The binder covers a mostly helical surface of a Bacillaceae protein, Immunity protein 30 domain-containing protein. Acidic side chains run across much of this surface, interrupted by nonpolar patches and proline-containing loops.

Target sequence: MIDNFRDFILEGKYYEAKQYAKNLSIDELDGELTEIAFNQPSISIYTFVISLIVEEEKIELHEIAFDMLVNPLCHIEGAYHSSLYHARRCIDLADQSMIAEYLSHLLFLHDVPDKVVSKTEAIATANKILEMDPNSEIAKEFIERH

The starting design is an 89-residue minibinder: GRAFGYEYEAEIIPVREDPEEGRTLAEVRLRVRDPEGVERTYYLGVLFDERGEIVSSQLAARSARKYRVSLREARELMEMISAEYRRMQ

Predicted starting complex, target first:
């Protein structure tokens, strides 16, 4: 079954892949897709996640897409720019209790060599995180480096 | 490898360098097994400096859904990754 799931995704047979995916929790789906992508990095895996988002836009699917584009698909042209899109969707869809955590993704996207988030935006973001969570280690460390 | 009472295996794939800042971006798969045999797998993008220290990562300890590790656990995971990276140098 899992080998069939992997093969369906890699071959673009998404209807078949979705029949298997219906039986997975979101965390199981995340883990299985990420494992497939790490072992055989292919754009078809990301596109499968997009096909799920098109059916129902859930913040968790955007988070899976963001994570996958940053690792293990970051070698694909445009991956960090695409991950920025998903990171911003996570922020827009987040409950107040989670906004600071999703904002932290933008700090990483400044640090990557492509620097798809500008220094100006990243500093503003780190300060916003600290206003919401004064004990944020990631935001403190970011400010200290910049 | 072994550290902090765990067995671990880190696969680190350098994918990009930033020579101006002296950094290497890598894709990491970290498998950690506790003494009871429970295995967890972490997938992380990690930036290393020229000394092999981690200067930035997407460690999902800050994601409510994905990993939910304490600050101490996050530091331990980063040390496992750093140790493997330096060994590769």
């Amino acid at each position: 079954m899992i080998d069939n799931f992997r093969d369906f995704i890699l071959e673009g047979k998404y209807y078949e892949a979705k029949q298997y995916a219906k039986n997975l929790s979101i965390d199981e789906l995340d883990g299985e897709l990420t494992e497939i992508a790490f072992n055989q990095p292919s754009i078809s895996i990301y596109t499968f996640v997009i096909s799920l988002i098109v059916e129902e836009e859930k913040i968790e699917l955007h988070e899976i897409a963001f994570d996958m584009l940053v690792n293990p698909l970051c070698h694909i042209e445009g991956a960090y720019h695409s991950s920025l899109y998903h990171a911003r969707r996570c922020i827009d869809l987040a409950d107040q209790s989670m906004i600071a955590e999703y904002l932290s993704h933008l700090l990483f996207l400044h640090d990557v060599p492509d620097k798809v988030v500008s220094k100006t935006e990243a500093i503003a973001t780190a300060n916003k995180i600290l206003e919401m969570d004064p004990n944020s280690e990631i935001a403190k460390e970011f400010i200290e480096r910049h | 490898g072994r550290a902090f009472g765990y067995e671990y295996e880190a696969e680190i794939i350098p994918v990009r360098e930033d020579p101006e800042e002296g950094r290497t971006l890598a894709e990491v798969r970290l498998r950690v097994r506790d003494p009871e045999g429970v295995e967890r797998t972490y997938y992380l993008g990690v930036l290393f400096d020229e000394r092999g220290e981690i200067v930035s990562s997407q460690l999902a300890a800050r994601s409510a859904r994905k990993y939910r590790v304490s600050l101490r656990e996050a530091r331990e995971l980063m040390e496992m990754i750093s140790a493997e990276y330096r060994r590769m140098q």

None of these binders has been made or assayed, so all structures and effects on binding are predictions.

At the start, binder strands 2, 3 and 4 lie across the target helix bearing E35 and F38 and the target loops around C74 and P113. Binder helix 1 reaches target V70 and F108 and an acidic patch that includes D30 and D67. Each step makes one substitution in the running best, and the substitution is carried forward only if it ranks better.

The first step, Q58L, ranks about level with the starting design. The glutamine in binder helix 1 rests against target V70 and F108, while leucine keeps F108 and trades V70 for S104 and I138. Elsewhere, binder S56 gains a hydrogen bond to target E141, and the backbone of binder V28 loses one to target N71. These changes may offset each other, and Q58 stays.

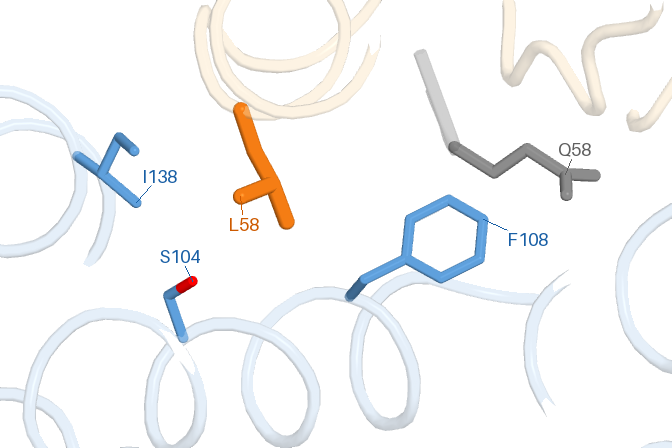
Q58L beside target S104, F108 and I138, with the old binder laid onto the new pose, the old side chain gray, the new one orange and target residues blue. In every panel, a dashed line is a polar contact in that particular model; some don't hold up in repeat predictions, and the text doesn't count them.

L47R scores below the starting design. In binder strand 4, leucine lies against target D111, whereas arginine hydrogen-bonds to that residue's backbone and contacts target P113. A positive charge looks well suited to a neighboring aspartate, but no salt bridge forms. The new hydrogen bond apparently does not make up for the fit of the compact leucine.

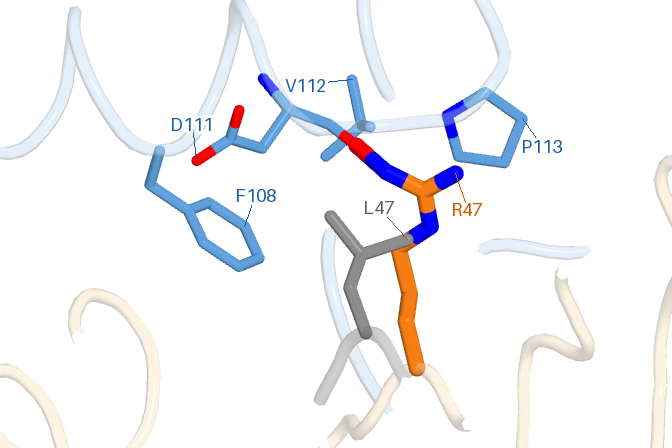
L47R with target F108, D111, V112 and P113.

With L71R, predicted binding is essentially unchanged. The leucine in binder helix 2 only grazes target E137, and arginine reaches far enough to lie against it and form a salt bridge. Surface ion pairs often yield little because both partners give up water and mobility, which may be the case here. The substitution is not kept.

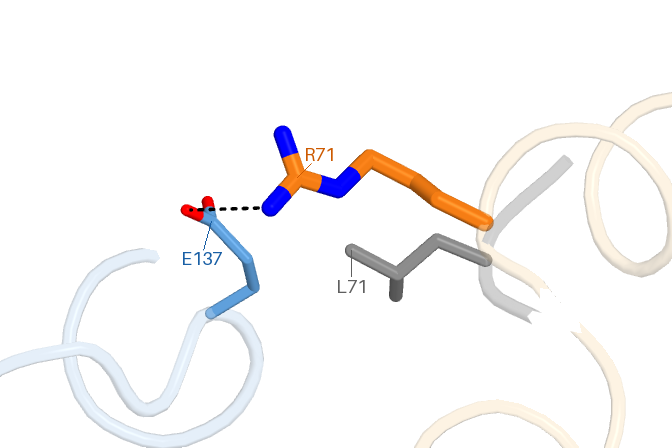
L71R with target E137.

G45L is predicted to bind more weakly than the starting design. The glycine in binder strand 4 hardly reaches target N71 and F108, while leucine contacts both, along with V70. Binder V15 also picks up target H75, but binder L25 leaves target Y80, binder E27 leaves target P72, and the backbone hydrogen bond from binder V28 to target N71 breaks. Leucine seems to make room for itself at its neighbors' expense.

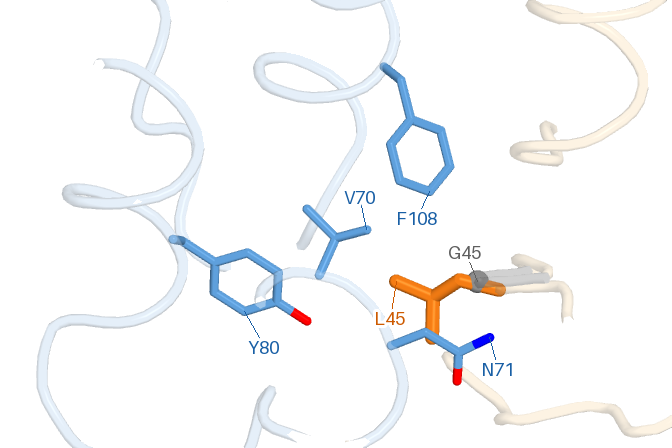
G45L among target V70, N71, Y80 and F108.

G45A ranks better than the starting design and becomes the running best. Where glycine made only glancing contact, the alanine methyl group sits against target V70 and F108. Binder E27 exchanges target P72 for F38, and the Y80 contact and N71 hydrogen bond lost with leucine survive. Taken together, the variants at position 45 suggest a shallow space that a methyl group fills and a larger side chain crowds. Alanine may also steady the strand, since it is less flexible than glycine.

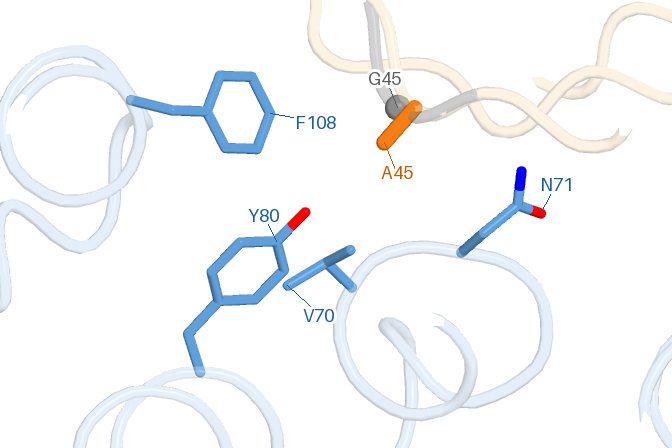
G45A among target V70, N71, Y80 and F108.

R29F scores far below the running best, which now carries G45A. From binder strand 3, arginine forms a salt bridge with target E35, lies against F38 and hydrogen-bonds to N39. Phenylalanine retains only the F38 contact. Binder Y43 also loses its hydrogen bond and packing with target E35, and binder E11 comes away from F38. This patch appears to need both features of arginine, a long stem to meet the ring and a charged tip for the polar groups beside it.

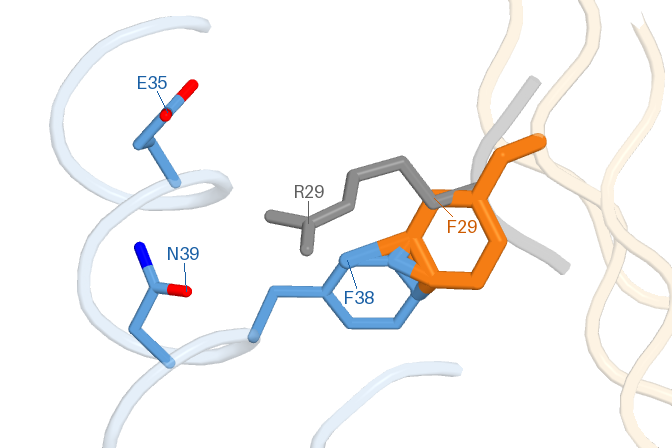
R29F with target E35, F38 and N39.

Predicted binding is weaker with R23K. In the running best, this arginine in binder strand 3 forms a salt bridge with target D111, although it also sits near the positive charge of target R145. Lysine keeps the charge but makes no lasting contact with the target. The longer reach and broader hydrogen-bonding tip of arginine probably matter here.

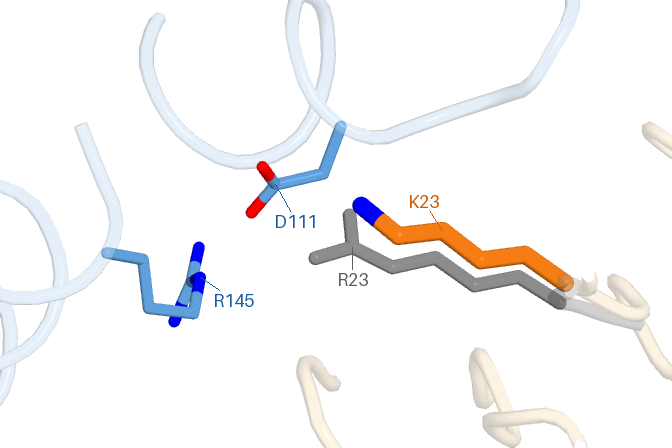
R23K with target D111 and R145.

S56I is inferior by the score. Serine and isoleucine alike only brush target F108 and D111 from this binder loop, so the added nonpolar bulk brings no real packing. The contacts do not explain the decline.

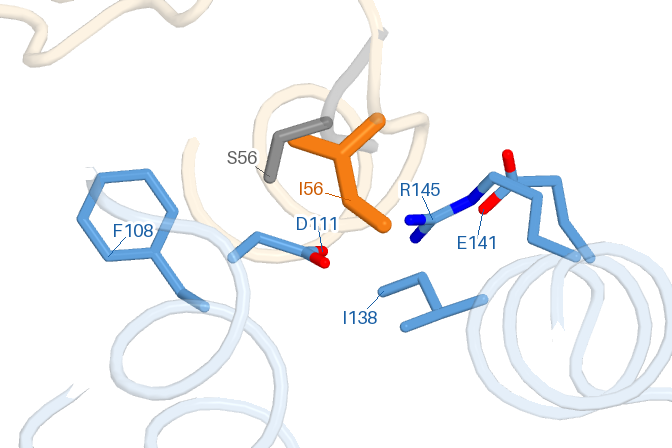
S56I near target F108, D111, I138, E141 and R145.

A61Y is predicted to bind far more tightly than the running best. Alanine in binder helix 1 contacts only target I138. Tyrosine keeps that contact, extends along target E137 and hydrogen-bonds to it. Binder S57 also gains packing and a hydrogen bond with E137, and binder E27 gains a hydrogen bond to target H75, while binder E11 loses its packing against target F38. A broad ring with a polar tip plausibly suits a spot where a nonpolar side chain adjoins a carboxylate. The running best is now G45A/A61Y.

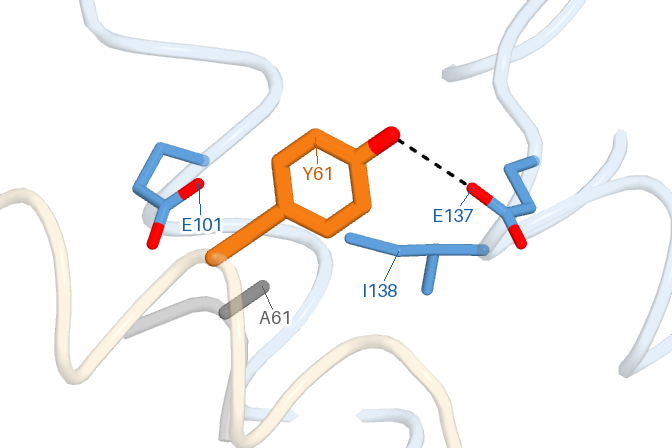
A61Y with target E101, E137 and I138.

E27R ranks worse than G45A/A61Y. The glutamate in binder strand 3 contacts target F38 and N71 and hydrogen-bonds to H75. Arginine keeps that packing, adds P72, and replaces the H75 bond with bonds to the backbone of F38 and P72. Some other binder residues gain contacts too, but the target's D111–K115 stretch is less well held: binder R16 loses its packing against D114, binder D18 its salt bridge with K115, and binder R23 its hydrogen bond to the D111 backbone. The losses may outweigh the gains.

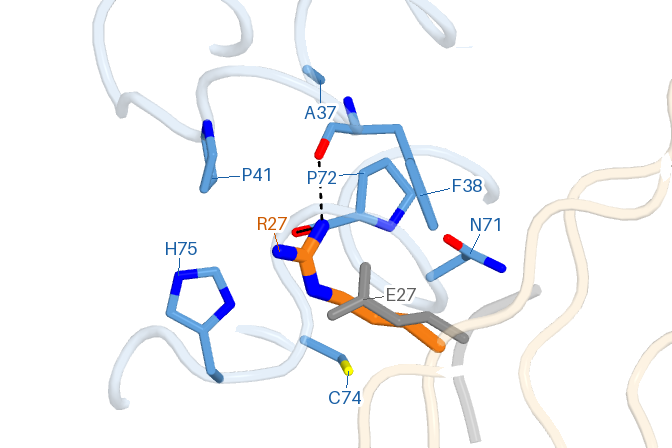
E27R among target F38, N71, P72, C74 and H75.

The next step, D18L, scores below the running best. Aspartate in binder strand 2 touches target P113 and pairs with K115, whereas leucine keeps only the proline contact. The binder also shifts on the target, gaining contacts with F38, while binder V15 and R16 lose contacts at target C74 and R16 leaves P113. The salt bridge may help hold this strand in position.

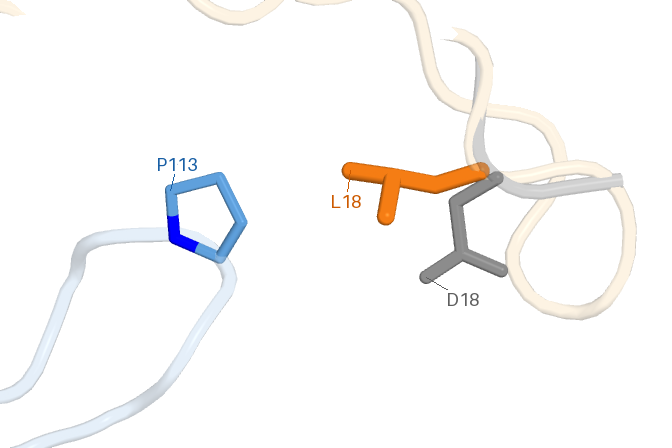
D18L beside target P113, with the old binder laid onto the new pose.

E11M leaves the ranking about where it was and is not carried forward. Methionine in binder strand 2 settles against target F38, which the glutamate scarcely reaches. At the same time, binder R29 loses its salt bridge with target E35 and its hydrogen bond to N39, so the nonpolar gain may be canceled by the polar loss.

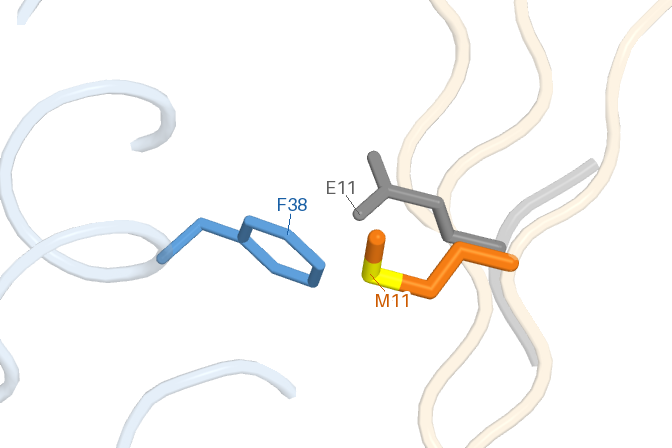
E11M beside target F38.

I13T is neither superior nor inferior by the score. In the running best, this isoleucine in binder strand 2 only skims target F38, and threonine has no consistent target contact. Binder R65 gains a hydrogen bond to target Y102 as binder E27 loses its bond to target H75. Position 13 seems to contribute little in this pose, and isoleucine stays.

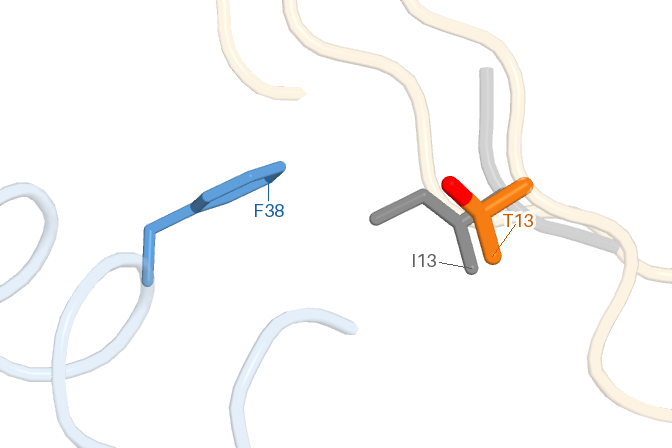
I13T near target F38.

With R62F, predicted binding is much weaker. Both side chains lie against target H105 from binder helix 1, so the direct contact does not account for the difference. Binder Q58 gains contact with target F108, but binder S57 loses its hydrogen bond and packing with target E137, and binder E21 loses its salt bridge with target K115. These indirect losses may contribute, as may the removal of a positive charge facing a largely acidic surface.

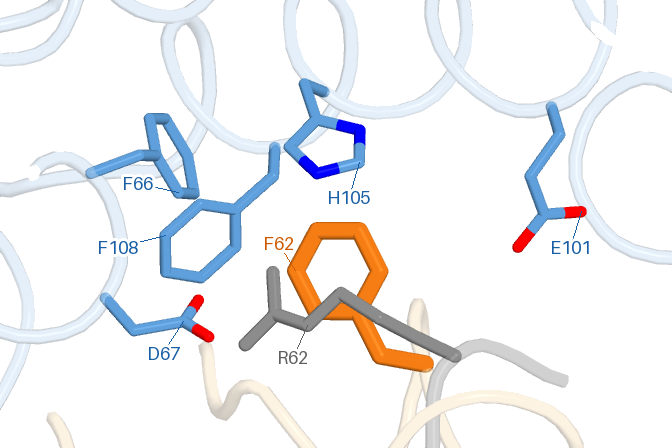
R62F among target F66, D67, E101, H105 and F108.

L47Y ranks far worse than the running best. The strand 4 leucine now fits against target D111 and V112, and tyrosine gives up both for P113. New contacts appear at target F38, N71 and P72, but binder V15 leaves target C74, and binder R16 loses its packing against target P113 and D114. Both arginine and tyrosine at position 47 end up against P113 and score below leucine, which suggests that longer side chains fit this site poorly.

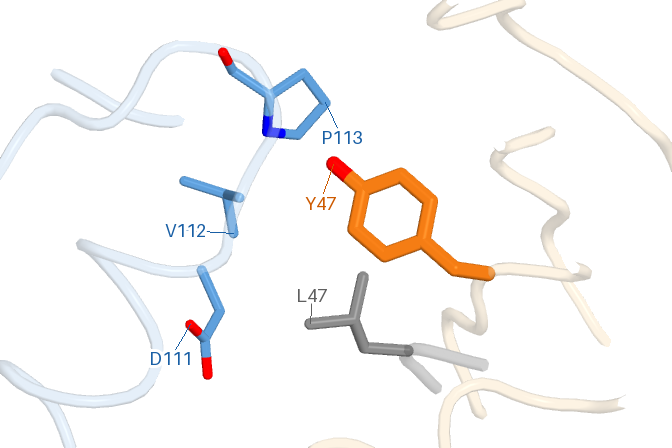
L47Y with target D111, V112 and P113.

R23L is predicted to bind more weakly. In the running best, the arginine holds target D111 through both a salt bridge and a hydrogen bond to its backbone, while leucine hardly reaches it. Also lost are the salt bridge from binder E21 to target K115, the contact of binder L47 with target V112, and the hydrogen bond from binder S57 to target E137. As with lysine, losing D111 seems to cost more than is saved by avoiding nearby positive charges, here target K115 and R145.

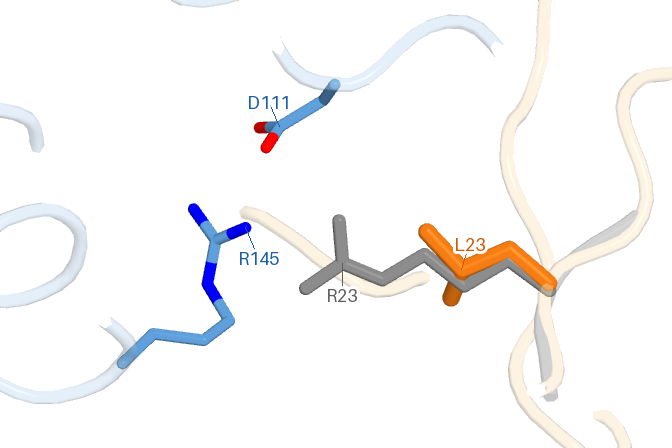
R23L with target D111 and R145.

S57T scores on a par with the running best and is not kept. The serine in binder helix 1 hydrogen-bonds to target E137 and E141 and rests against E137. Threonine keeps only the backbone hydrogen bond to E141, but it lies against I138 and E141, and binder S56 gains a hydrogen bond to E141. The two arrangements appear to be of similar value.

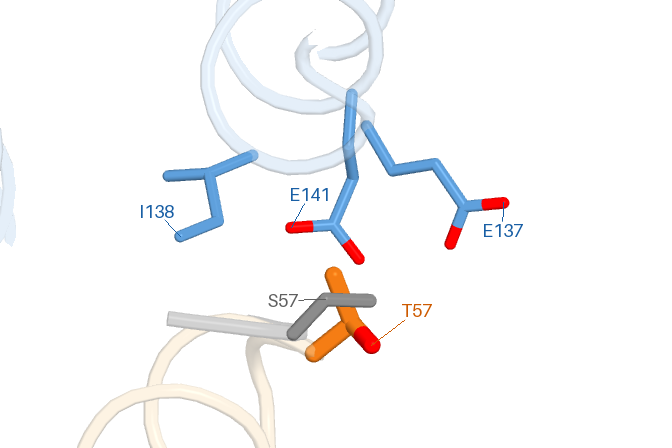
S57T with target E137, I138 and E141.

E17L makes no appreciable difference to predicted binding. Glutamate and leucine at this position in binder strand 2 both make only marginal contact with target P113, which probably leaves their different chemistry little to act on. E17 stays.

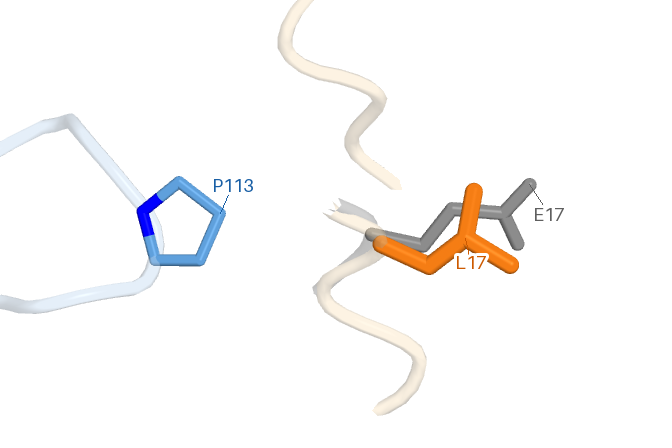
E17L near target P113.

The best design overall is G45A/A61Y. It ranks far better than the starting design, and its interface is predicted with confidence.

Final sequence: GRAFGYEYEAEIIPVREDPEEGRTLAEVRLRVRDPEGVERTYYLAVLFDERGEIVSSQLAYRSARKYRVSLREARELMEMISAEYRRMQ

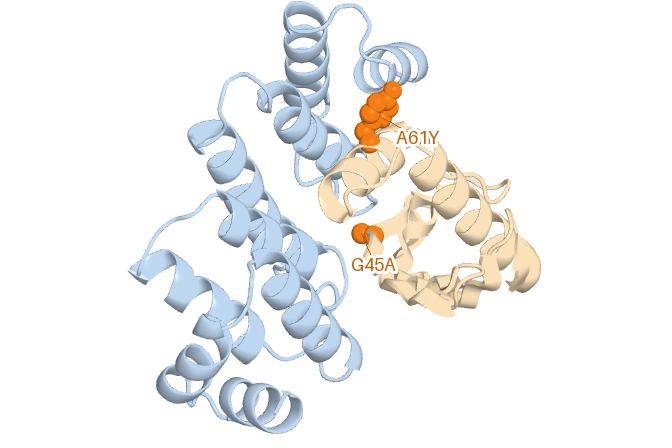
The whole final complex, with the target pale blue, the binder pale orange and the G45A/A61Y side chains as orange spheres.

Against this target, the predictions favor side chains sized to the surface they meet. Binder position 45, which faces target V70 and N71 in the final model, does better with alanine than with glycine or leucine. Position 47, against target D111 and V112, does better with leucine than with arginine or tyrosine. Position 61 has room for more, and a tyrosine that covers target I138 and hydrogen-bonds to E137 gives the largest predicted gain.

Around these, the predictions favor specific charged side chains on the binder: arginine at 29 for target E35, F38 and N39, arginine at 23 for target D111, arginine at 62 beside target H105, aspartate at 18 for target K115, and glutamate at 27 near target N71 and H75. The modelled interface also rests on binder R16 with target C74 and D114, binder R31 and Y43 with target E35, and binder K66 with target D30 and D67, although no step varies these residues.

The substitutions tried at binder positions 11, 13, 17, 57, 58 and 71 change predicted binding little, even where they add a contact. The predictions argue against nonpolar replacements for binder D18, R23, R29 or R62, lysine in place of R23, charge reversal at E27 and isoleucine at position 56. More generally, they favor added bulk where it fills open space and leaves the surrounding hydrogen bonds and salt bridges in place.